Mutating a minibinder against an Ohr peroxiredoxin

The starting design is a helical minibinder of 64 residues, set against an Ohr-subfamily peroxiredoxin from Bacteroidota.

Target sequence: MESQHQMKTPITHGAPVITSQVNDLQKVWYTGRVSVTGGRDGRARSSDGQLDLGLSQPGSKKPGSNPEQLLAAGWSACFTSAMQLNAPALGVALPEGTRVEAEVDLATGTGGYFISARLQVILPGLDDTLAAELVKTAHGSCPYSKATKGNINVDIRVVV

Starting design: QSMIERLEDMAKAYSISEIELNLNNQDFVFNKMKERFGEKDAKILMREFVGFLKKALKEKRAQQ

Predicted complex (target, then binder):
Amino acid sequence: MESQHQMKTPITHGAPVITSQVNDLQKVWYTGRVSVTGGRDGRARSSDGQLDLGLSQPGSKKPGSNPEQLLAAGWSACFTSAMQLNAPALGVALPEGTRVEAEVDLATGTGGYFISARLQVILPGLDDTLAAELVKTAHGSCPYSKATKGNINVDIRVVV
Amino acid sequence: QSMIERLEDMAKAYSISEIELNLNNQDFVFNKMKERFGEKDAKILMREFVGFLKKALKEKRAQQ
């Protein structure tokens, strides 16, 4: 008979149920830690308190975000940093008013649920050829872009 | 305008956070310069760019 006080344990408790090793990583620079309860009706909290928000279904009266908004925000921030880091080699600066407007779908198709994405990259006043090159090289560098490549429908457009 | 002059102008226009982003990711920036210009020129460009960034950072922090 087991009557055990179950202590809160680290995520390293026990052997993993699923392991996937795709990349040969040389160094981990940062690990974001988030605890989520309740799924799409719940809450997400980071260990350092910097992320703390409710999760709710779109269209409900309950305030909250959702997985699609979180992916859109994370990808957009990552994409902007990728553009900033690619810009020096092109000899251009990101113009004032630079932003990424992202849409992430929750959709169904053959095989169940999928996501798809559209990113509109706004680079006011930048030469349109340079802007397209910057966006292309940023898409090749961005960790979110690499994570989704070949797995979901993605459109990325630039507006100058 | 030469590439070095463009990099200087960029560093002068950058915010503190933009300067820090580049200084904290120097290997990435260098590799992108290397892809475009080759290793010899990229070493020169990166050395100059880091110098411009450090100078701009010092000046902007002095204004806080």

The binder sits over the target helix running through Gln84 to Leu90, and the loop just after it. Its first helix meets the target's Pro88 through Ala93, its second meets Gln84 and Leu85, and its third lies along Leu85 to Leu90, with binder Arg36 forming a salt bridge to target Glu133. All structures and binding changes here come from computational modelling, not measurement. Each trial mutates the template, meaning the best design so far.

1. Q: Do arginine 6 to methionine, valine 29 to alanine and phenylalanine 49 to valine make the binder stickier? A: No, it is predicted to be far less sticky. In the template, Arg6 rests against target Gly91, while Val29 and Phe49 touch target Pro88. The mutant cannot be placed reliably, so its contacts are unknown. Shrinking two of the proline's partners may hollow out the interface.

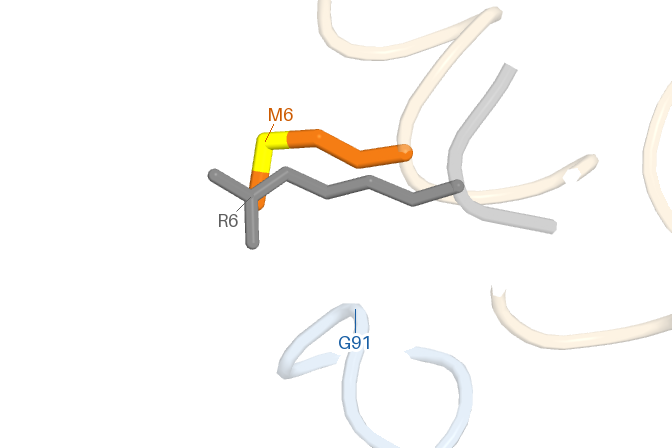
Arginine 6 to methionine beside target Gly91, with the old side chain gray, the new one orange and target residues blue. The close-ups each come from a single predicted structure, whose polar contacts are dashed; the text counts only contacts that most of the models share.

2. Q: Are methionine 10 to alanine, asparagine 25 to histidine and methionine 33 to leucine harmful or helpful? A: Helpful, the prediction says, and this becomes the template. Ala10 gives up most of methionine's contact with the target's Ala87 to Ala93 stretch. His25, in a binder loop, keeps target Leu85 and adds target Trp29, while Leu33 keeps target Ala89 but leaves Pro88. Binder Arg6 and Tyr14 gain hydrogen bonds to the target backbone at Leu90 and Val92, respectively, though binder Lys32 and Arg36 lose some packing. The small alanine may let the binder settle closer, but the credit cannot be divided.

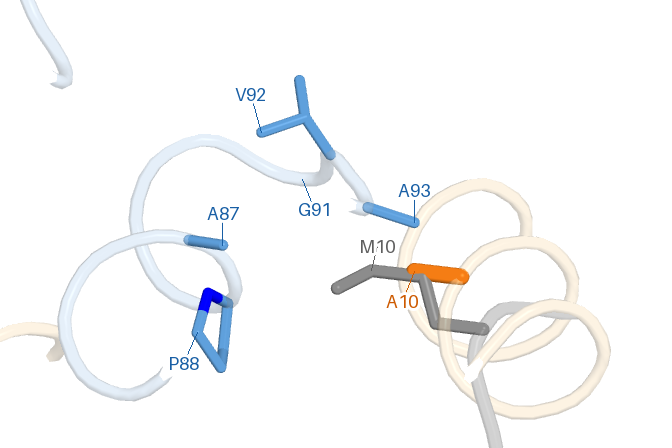
Methionine 10 to alanine, with target Ala87, Pro88, Gly91, Val92 and Ala93.

3. Q: Could arginine 6 to proline, phenylalanine 28 to leucine and valine 29 to isoleucine cost the binder some grip? A: Yes, the predicted grip loosens greatly. No trustworthy arrangement emerges. Proline cannot supply Arg6's hydrogen bond and may distort the first helix. The other mutations alter residues that cover the target's Leu85, Asn86, Ser141 and Pro88.

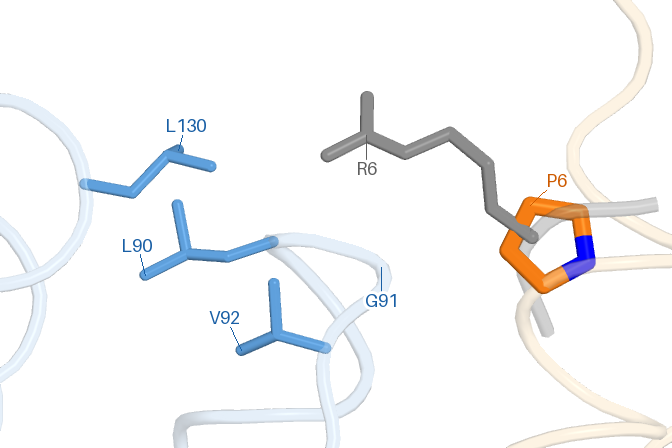
Arginine 6 to proline, with target Leu90, Gly91, Val92 and Leu130.

4. Q: Is asparagine 22 to tryptophan an upgrade? A: No, a large predicted downgrade. Asn22, on the second helix, only grazes the target's Gln84, Leu85 and Pro88. With tryptophan the model finds no dependable fit, which suggests the double ring is too big for the gap.

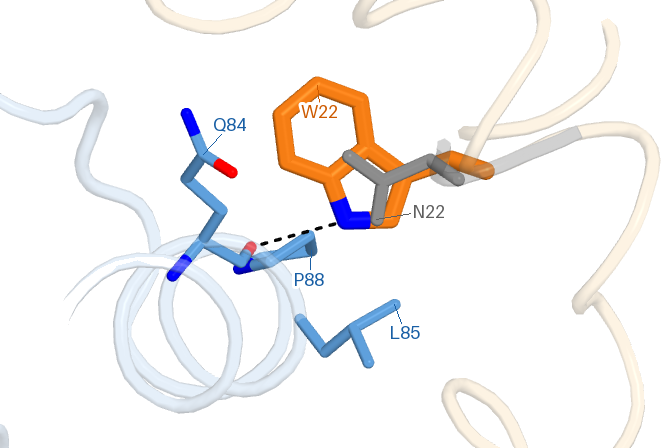
Asparagine 22 to tryptophan, with target Gln84, Leu85 and Pro88.

5. Q: Does asparagine 22 to leucine render the binder less effective? A: No, it is predicted to bind more effectively, and Leu22 joins the template. Where asparagine made glancing contact, leucine nestles against the target's Leu85 and Pro88. Binder Glu18 also gains a hydrogen bond to target Gln84. A medium-sized nonpolar side chain seems to match this greasy patch.

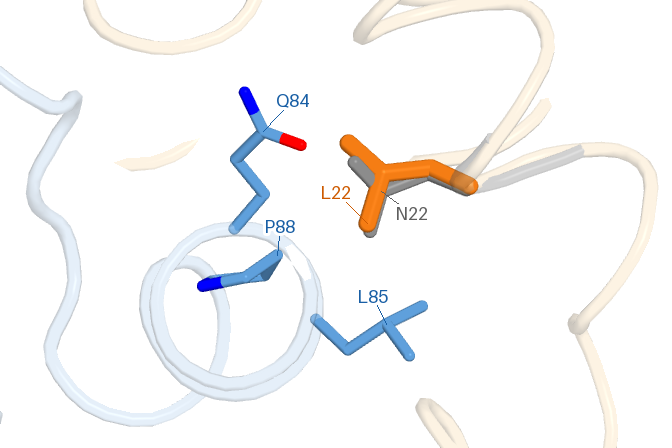
Asparagine 22 to leucine, with target Gln84, Leu85 and Pro88.

6. Q: Does lysine 32 to asparagine make the binder stickier? A: No, less sticky by prediction. Lys32, on the third helix, brushes the target's Asn86, Ala89, Thr137 and Ser141. Asparagine forms a hydrogen bond to Asn86, so the contacts alone do not explain the setback.

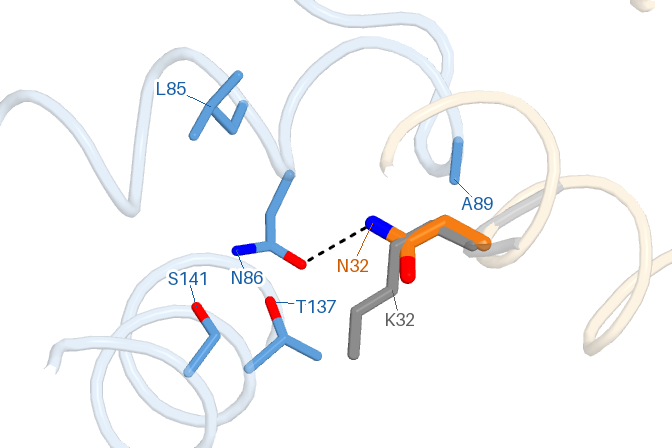
Lysine 32 to asparagine, with target Leu85, Asn86, Ala89, Thr137 and Ser141.

7. Q: Is arginine 6 to tyrosine harmful or helpful? A: Very harmful, according to the model. Arginine donates a hydrogen bond to the backbone of target Leu90 and lies against Gly91, whereas tyrosine loses the bond and scarcely reaches Gly91. Backbone carbonyls at a helix end are often free to accept hydrogen bonds, and long, positively charged arginine probably suits them better than a stiff ring.

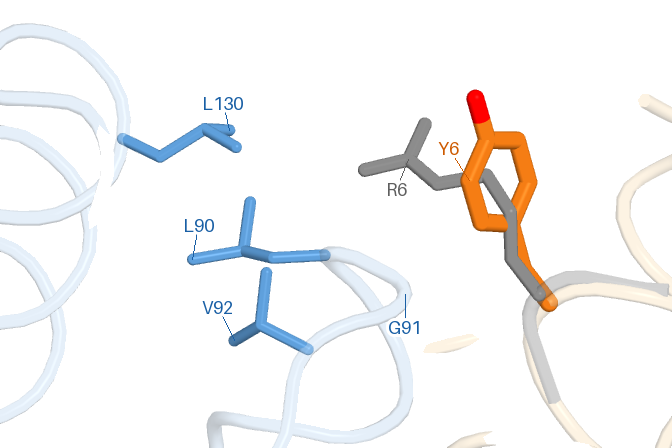
Arginine 6 to tyrosine, with target Leu90, Gly91, Val92 and Leu130.

8. Q: Could arginine 6 to histidine and glutamate 18 to glutamine cost the binder some grip? A: Yes, the modelled grip loosens sharply. His6 still touches target Gly91 and Gln18 still touches target Gln84, but the hydrogen bonds to Leu90's backbone and to Gln84 both vanish. Either loss could matter.

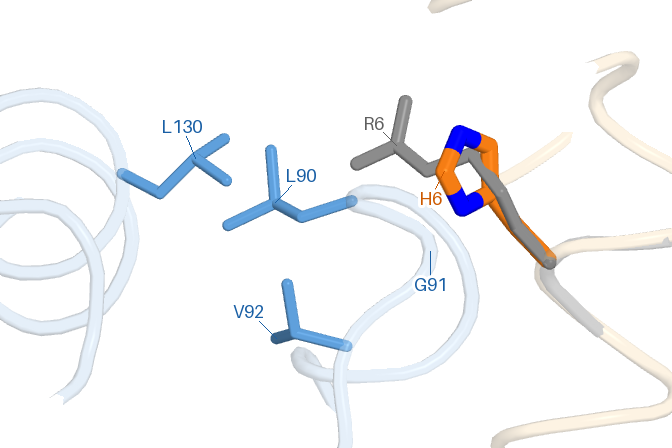
Arginine 6 to histidine, with target Leu90, Gly91, Val92 and Leu130.

9. Q: Are phenylalanine 28 to methionine and phenylalanine 49 to asparagine an upgrade? A: No, a predicted downgrade. Met28 keeps target Leu85 but drops Asn86 and Ser141, and polar Asn49, on the fourth helix, hardly meets target Pro88. Binder Lys32 and Arg36 regain packing, evidently too little to offset replacing the two rings.

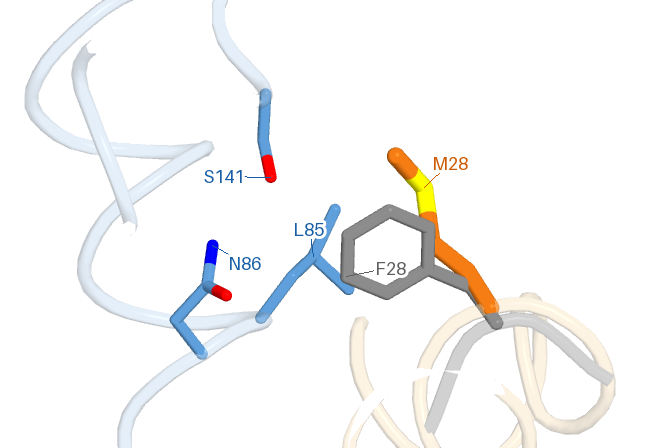
Phenylalanine 28 to methionine, with target Leu85, Asn86 and Ser141.

10. Q: Do phenylalanine 37 to histidine and phenylalanine 49 to leucine render the binder less effective? A: No, more effective in the model, and both enter the template. Phe37 only skims target Ala89, whereas histidine, with a ring nitrogen to donate from, hydrogen-bonds to its backbone. Leu49 preserves the nonpolar contact with target Pro88. Binder Tyr14, Lys32 and Arg36 pick up the target's Pro88, Asn86 and Leu90, respectively, while binder Phe28 loses Asn86. The new bond is a plausible contributor, but neither mutation is tested alone.

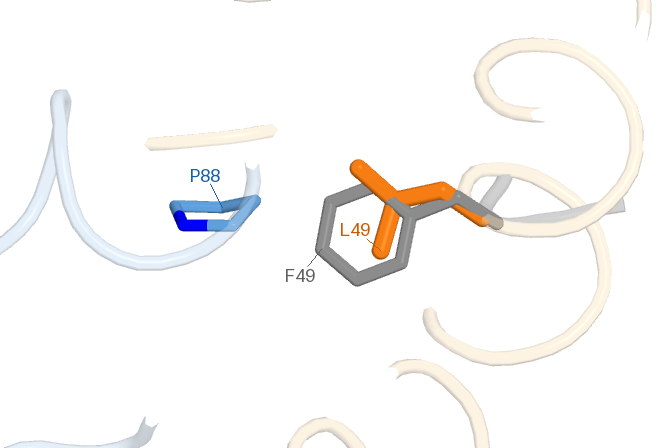
Phenylalanine 49 to leucine, with target Pro88.

11. Q: Do alanine 10 to leucine, valine 29 to isoleucine and lysine 32 to leucine make the binder stickier? A: No, much less sticky, as computed. Leu10 presses on the target's Ala87, Pro88 and Ala93, Ile29 shifts from Pro88 to Leu85, and Leu32 keeps Asn86. Binder Arg6 and Tyr14 both lose their bonds to the target backbone. Those bonds are also absent with the original Met10, so bulk here may hold the target loop away.

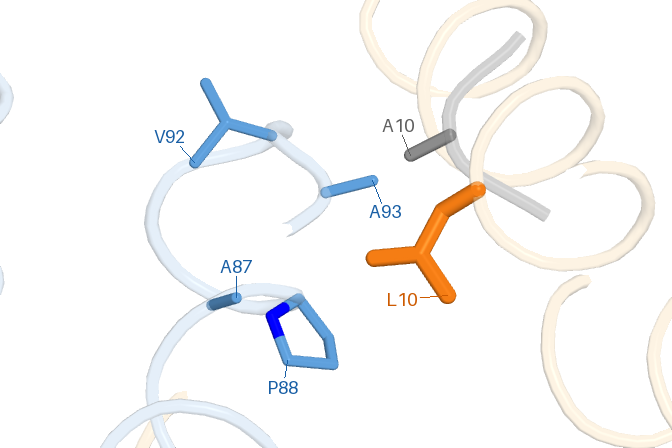
Alanine 10 to leucine, with target Ala87, Pro88, Val92 and Ala93.

12. Q: Are arginine 6 to threonine and histidine 25 to phenylalanine harmful or helpful? A: Strongly harmful, the model suggests. Thr6 touches target Gly91 but seems too short to bond with Leu90. Phe25 retains target Leu85 and loses Trp29. Binder Met3 and Tyr14 also slip off the target's Gly91 and Pro88, respectively.

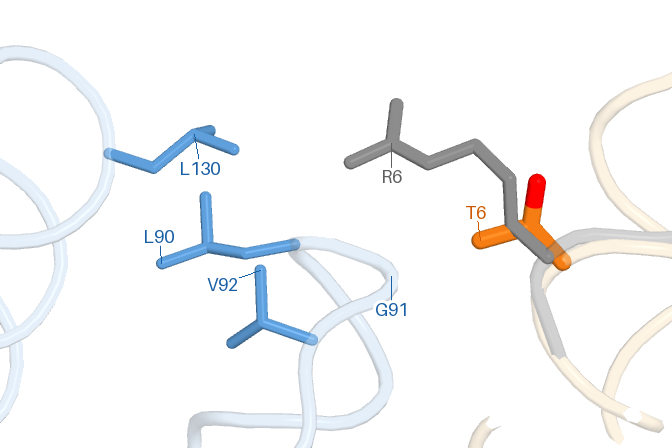
Arginine 6 to threonine, with target Leu90, Gly91, Val92 and Leu130.

13. Q: Could leucine 22 to isoleucine, lysine 32 to aspartate and leucine 33 to asparagine cost the binder some grip? A: Yes, the predicted grip is far looser. Ile22 keeps target Pro88 but loses Leu85, and Asn33 sets a polar group against nonpolar target Ala89. These changes, or the charge reversal at 32, may outweigh new hydrogen bonds from Asp32 to target Asn86 and from binder Arg36 to target Thr137.

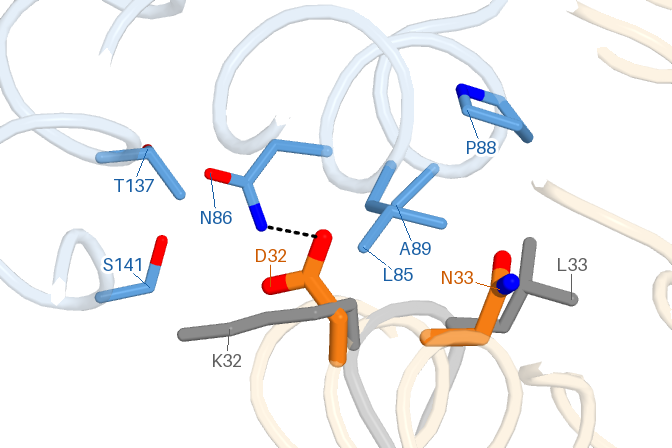
Lysine 32 to aspartate and leucine 33 to asparagine, with target Leu85, Asn86, Pro88, Ala89, Thr137 and Ser141.

14. Q: Are leucine 7 to isoleucine, leucine 22 to alanine and valine 29 to methionine an upgrade? A: No, a steep computed downgrade. All three original residues touch target Pro88, and of the replacements only Met29 does so firmly. Ala22 also loses target Leu85, and binder Glu18 lets go of target Gln84. A few new contacts elsewhere apparently cannot make up for this thinner cover.

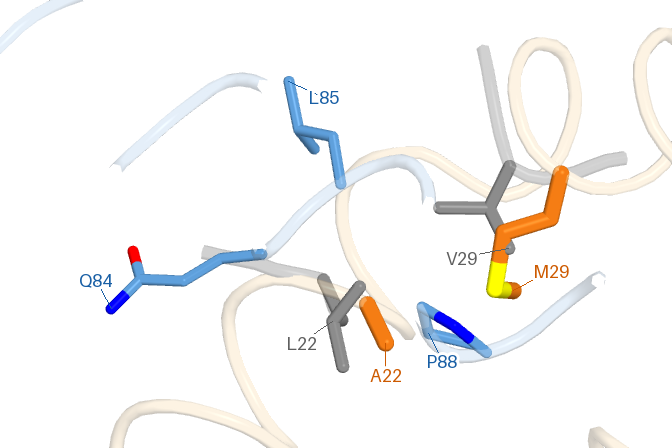
Valine 29 to methionine and leucine 22 to alanine, with target Gln84, Leu85 and Pro88.

15. Q: Does lysine 32 to asparagine render the present template less effective? A: Yes, less effective by prediction. Lysine's packing against target Asn86 gives way to hydrogen bonds with Asn86 and the backbone of Leu85. As in trial 6, added bonds do not pay, perhaps because lysine's length or charge matters more.

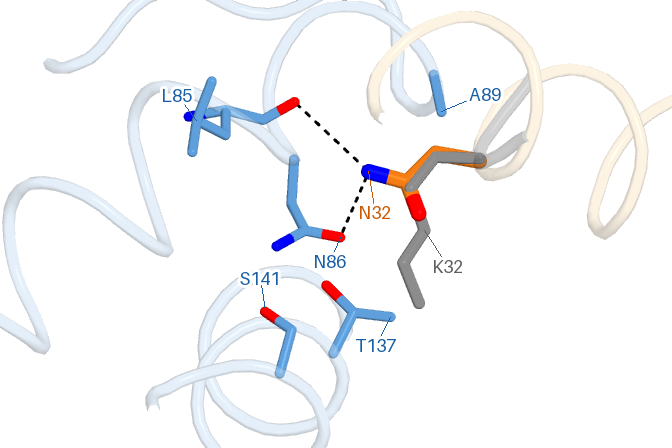
Lysine 32 to asparagine, with target Leu85, Asn86, Ala89, Thr137 and Ser141.

16. Q: Do arginine 6 to valine, glutamate 18 to aspartate and leucine 33 to arginine make the binder stickier? A: No, it is expected to be far less sticky. Val6 trades the bond to target Leu90 for contact with Val92, and the shorter Asp18 touches target Gln84 without bonding. Binder Tyr14 loses target Pro88 and its bond to Val92. Arg33 gains a bond to target Ala89's backbone, seemingly poor compensation for three lost.

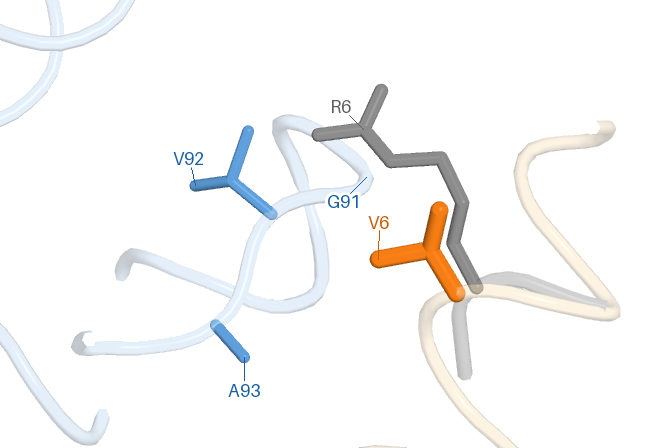
Arginine 6 to valine, with the old binder overlaid on the new pose, near target Gly91, Val92 and Ala93.

17. Q: Are arginine 6 to histidine, leucine 7 to tyrosine and phenylalanine 28 to tryptophan harmful or helpful? A: Severely harmful, in the prediction. His6 bonds to the target backbone at Gly91 instead of Leu90, Tyr7 adds a bond to Pro88's backbone, and Trp28 keeps Leu85 and Ser141. Binder Met3, Tyr14 and Lys32 each lose a contact, so the new rings may displace their neighbors, though the cause is uncertain.

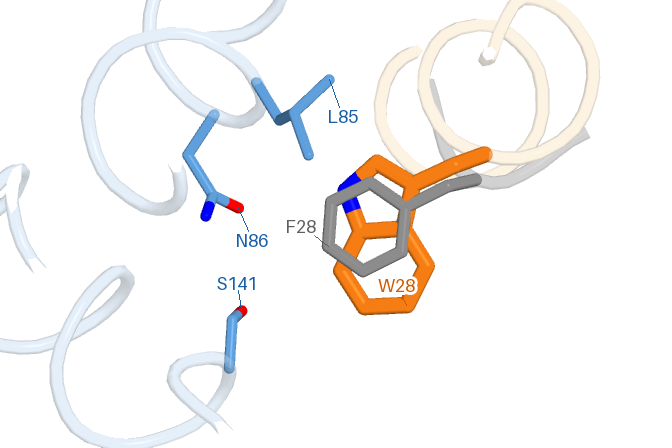
Phenylalanine 28 to tryptophan, with target Leu85, Asn86 and Ser141.

The best design comes from trial 10 and carries Ala10, Leu22, His25, Leu33, His37 and Leu49. It is predicted to bind far better than the start, with a confidently modelled interface.

Final design: QSMIERLEDAAKAYSISEIELLLNHQDFVFNKLKERHGEKDAKILMRELVGFLKKALKEKRAQQ

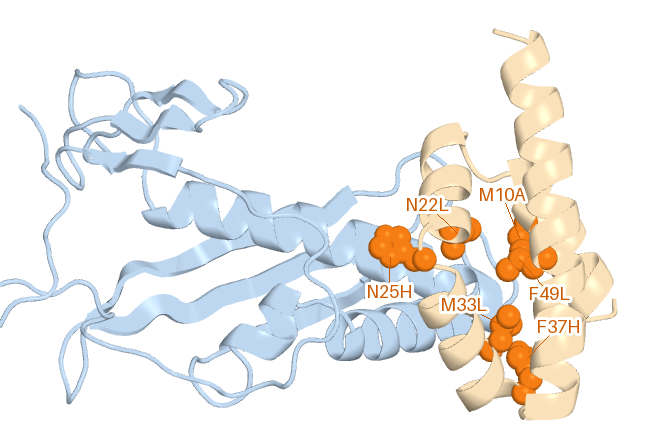
The whole final complex, with the target pale blue, the binder pale orange and side chains that differ from the start as orange spheres.

The predictions favor snug nonpolar cover for the target's Leu85 and Pro88, supplied by binder Leu7, Leu21, Leu22, Phe28, Val29 and Leu49, with Leu33 on neighboring Ala89. The clearest case is position 22, where leucine beats both asparagine and tryptophan.

They also favor hydrogen bond donors facing the target backbone: binder His37 for Ala89, Arg6 for Leu90 and Tyr14 for Val92, probably helped by a small residue at 10. Around the edge, binder Glu18 bonds to target Gln84, His25 meets Trp29, Lys32 rests on Asn86 and Arg36 pairs with Glu133. Many of these preferences rest on grouped mutations and remain tentative.

The predictions argue against replacing binder Arg6, overfilling position 22, thinning the cover on target Pro88, or trading Lys32 for a short polar residue just to add a hydrogen bond.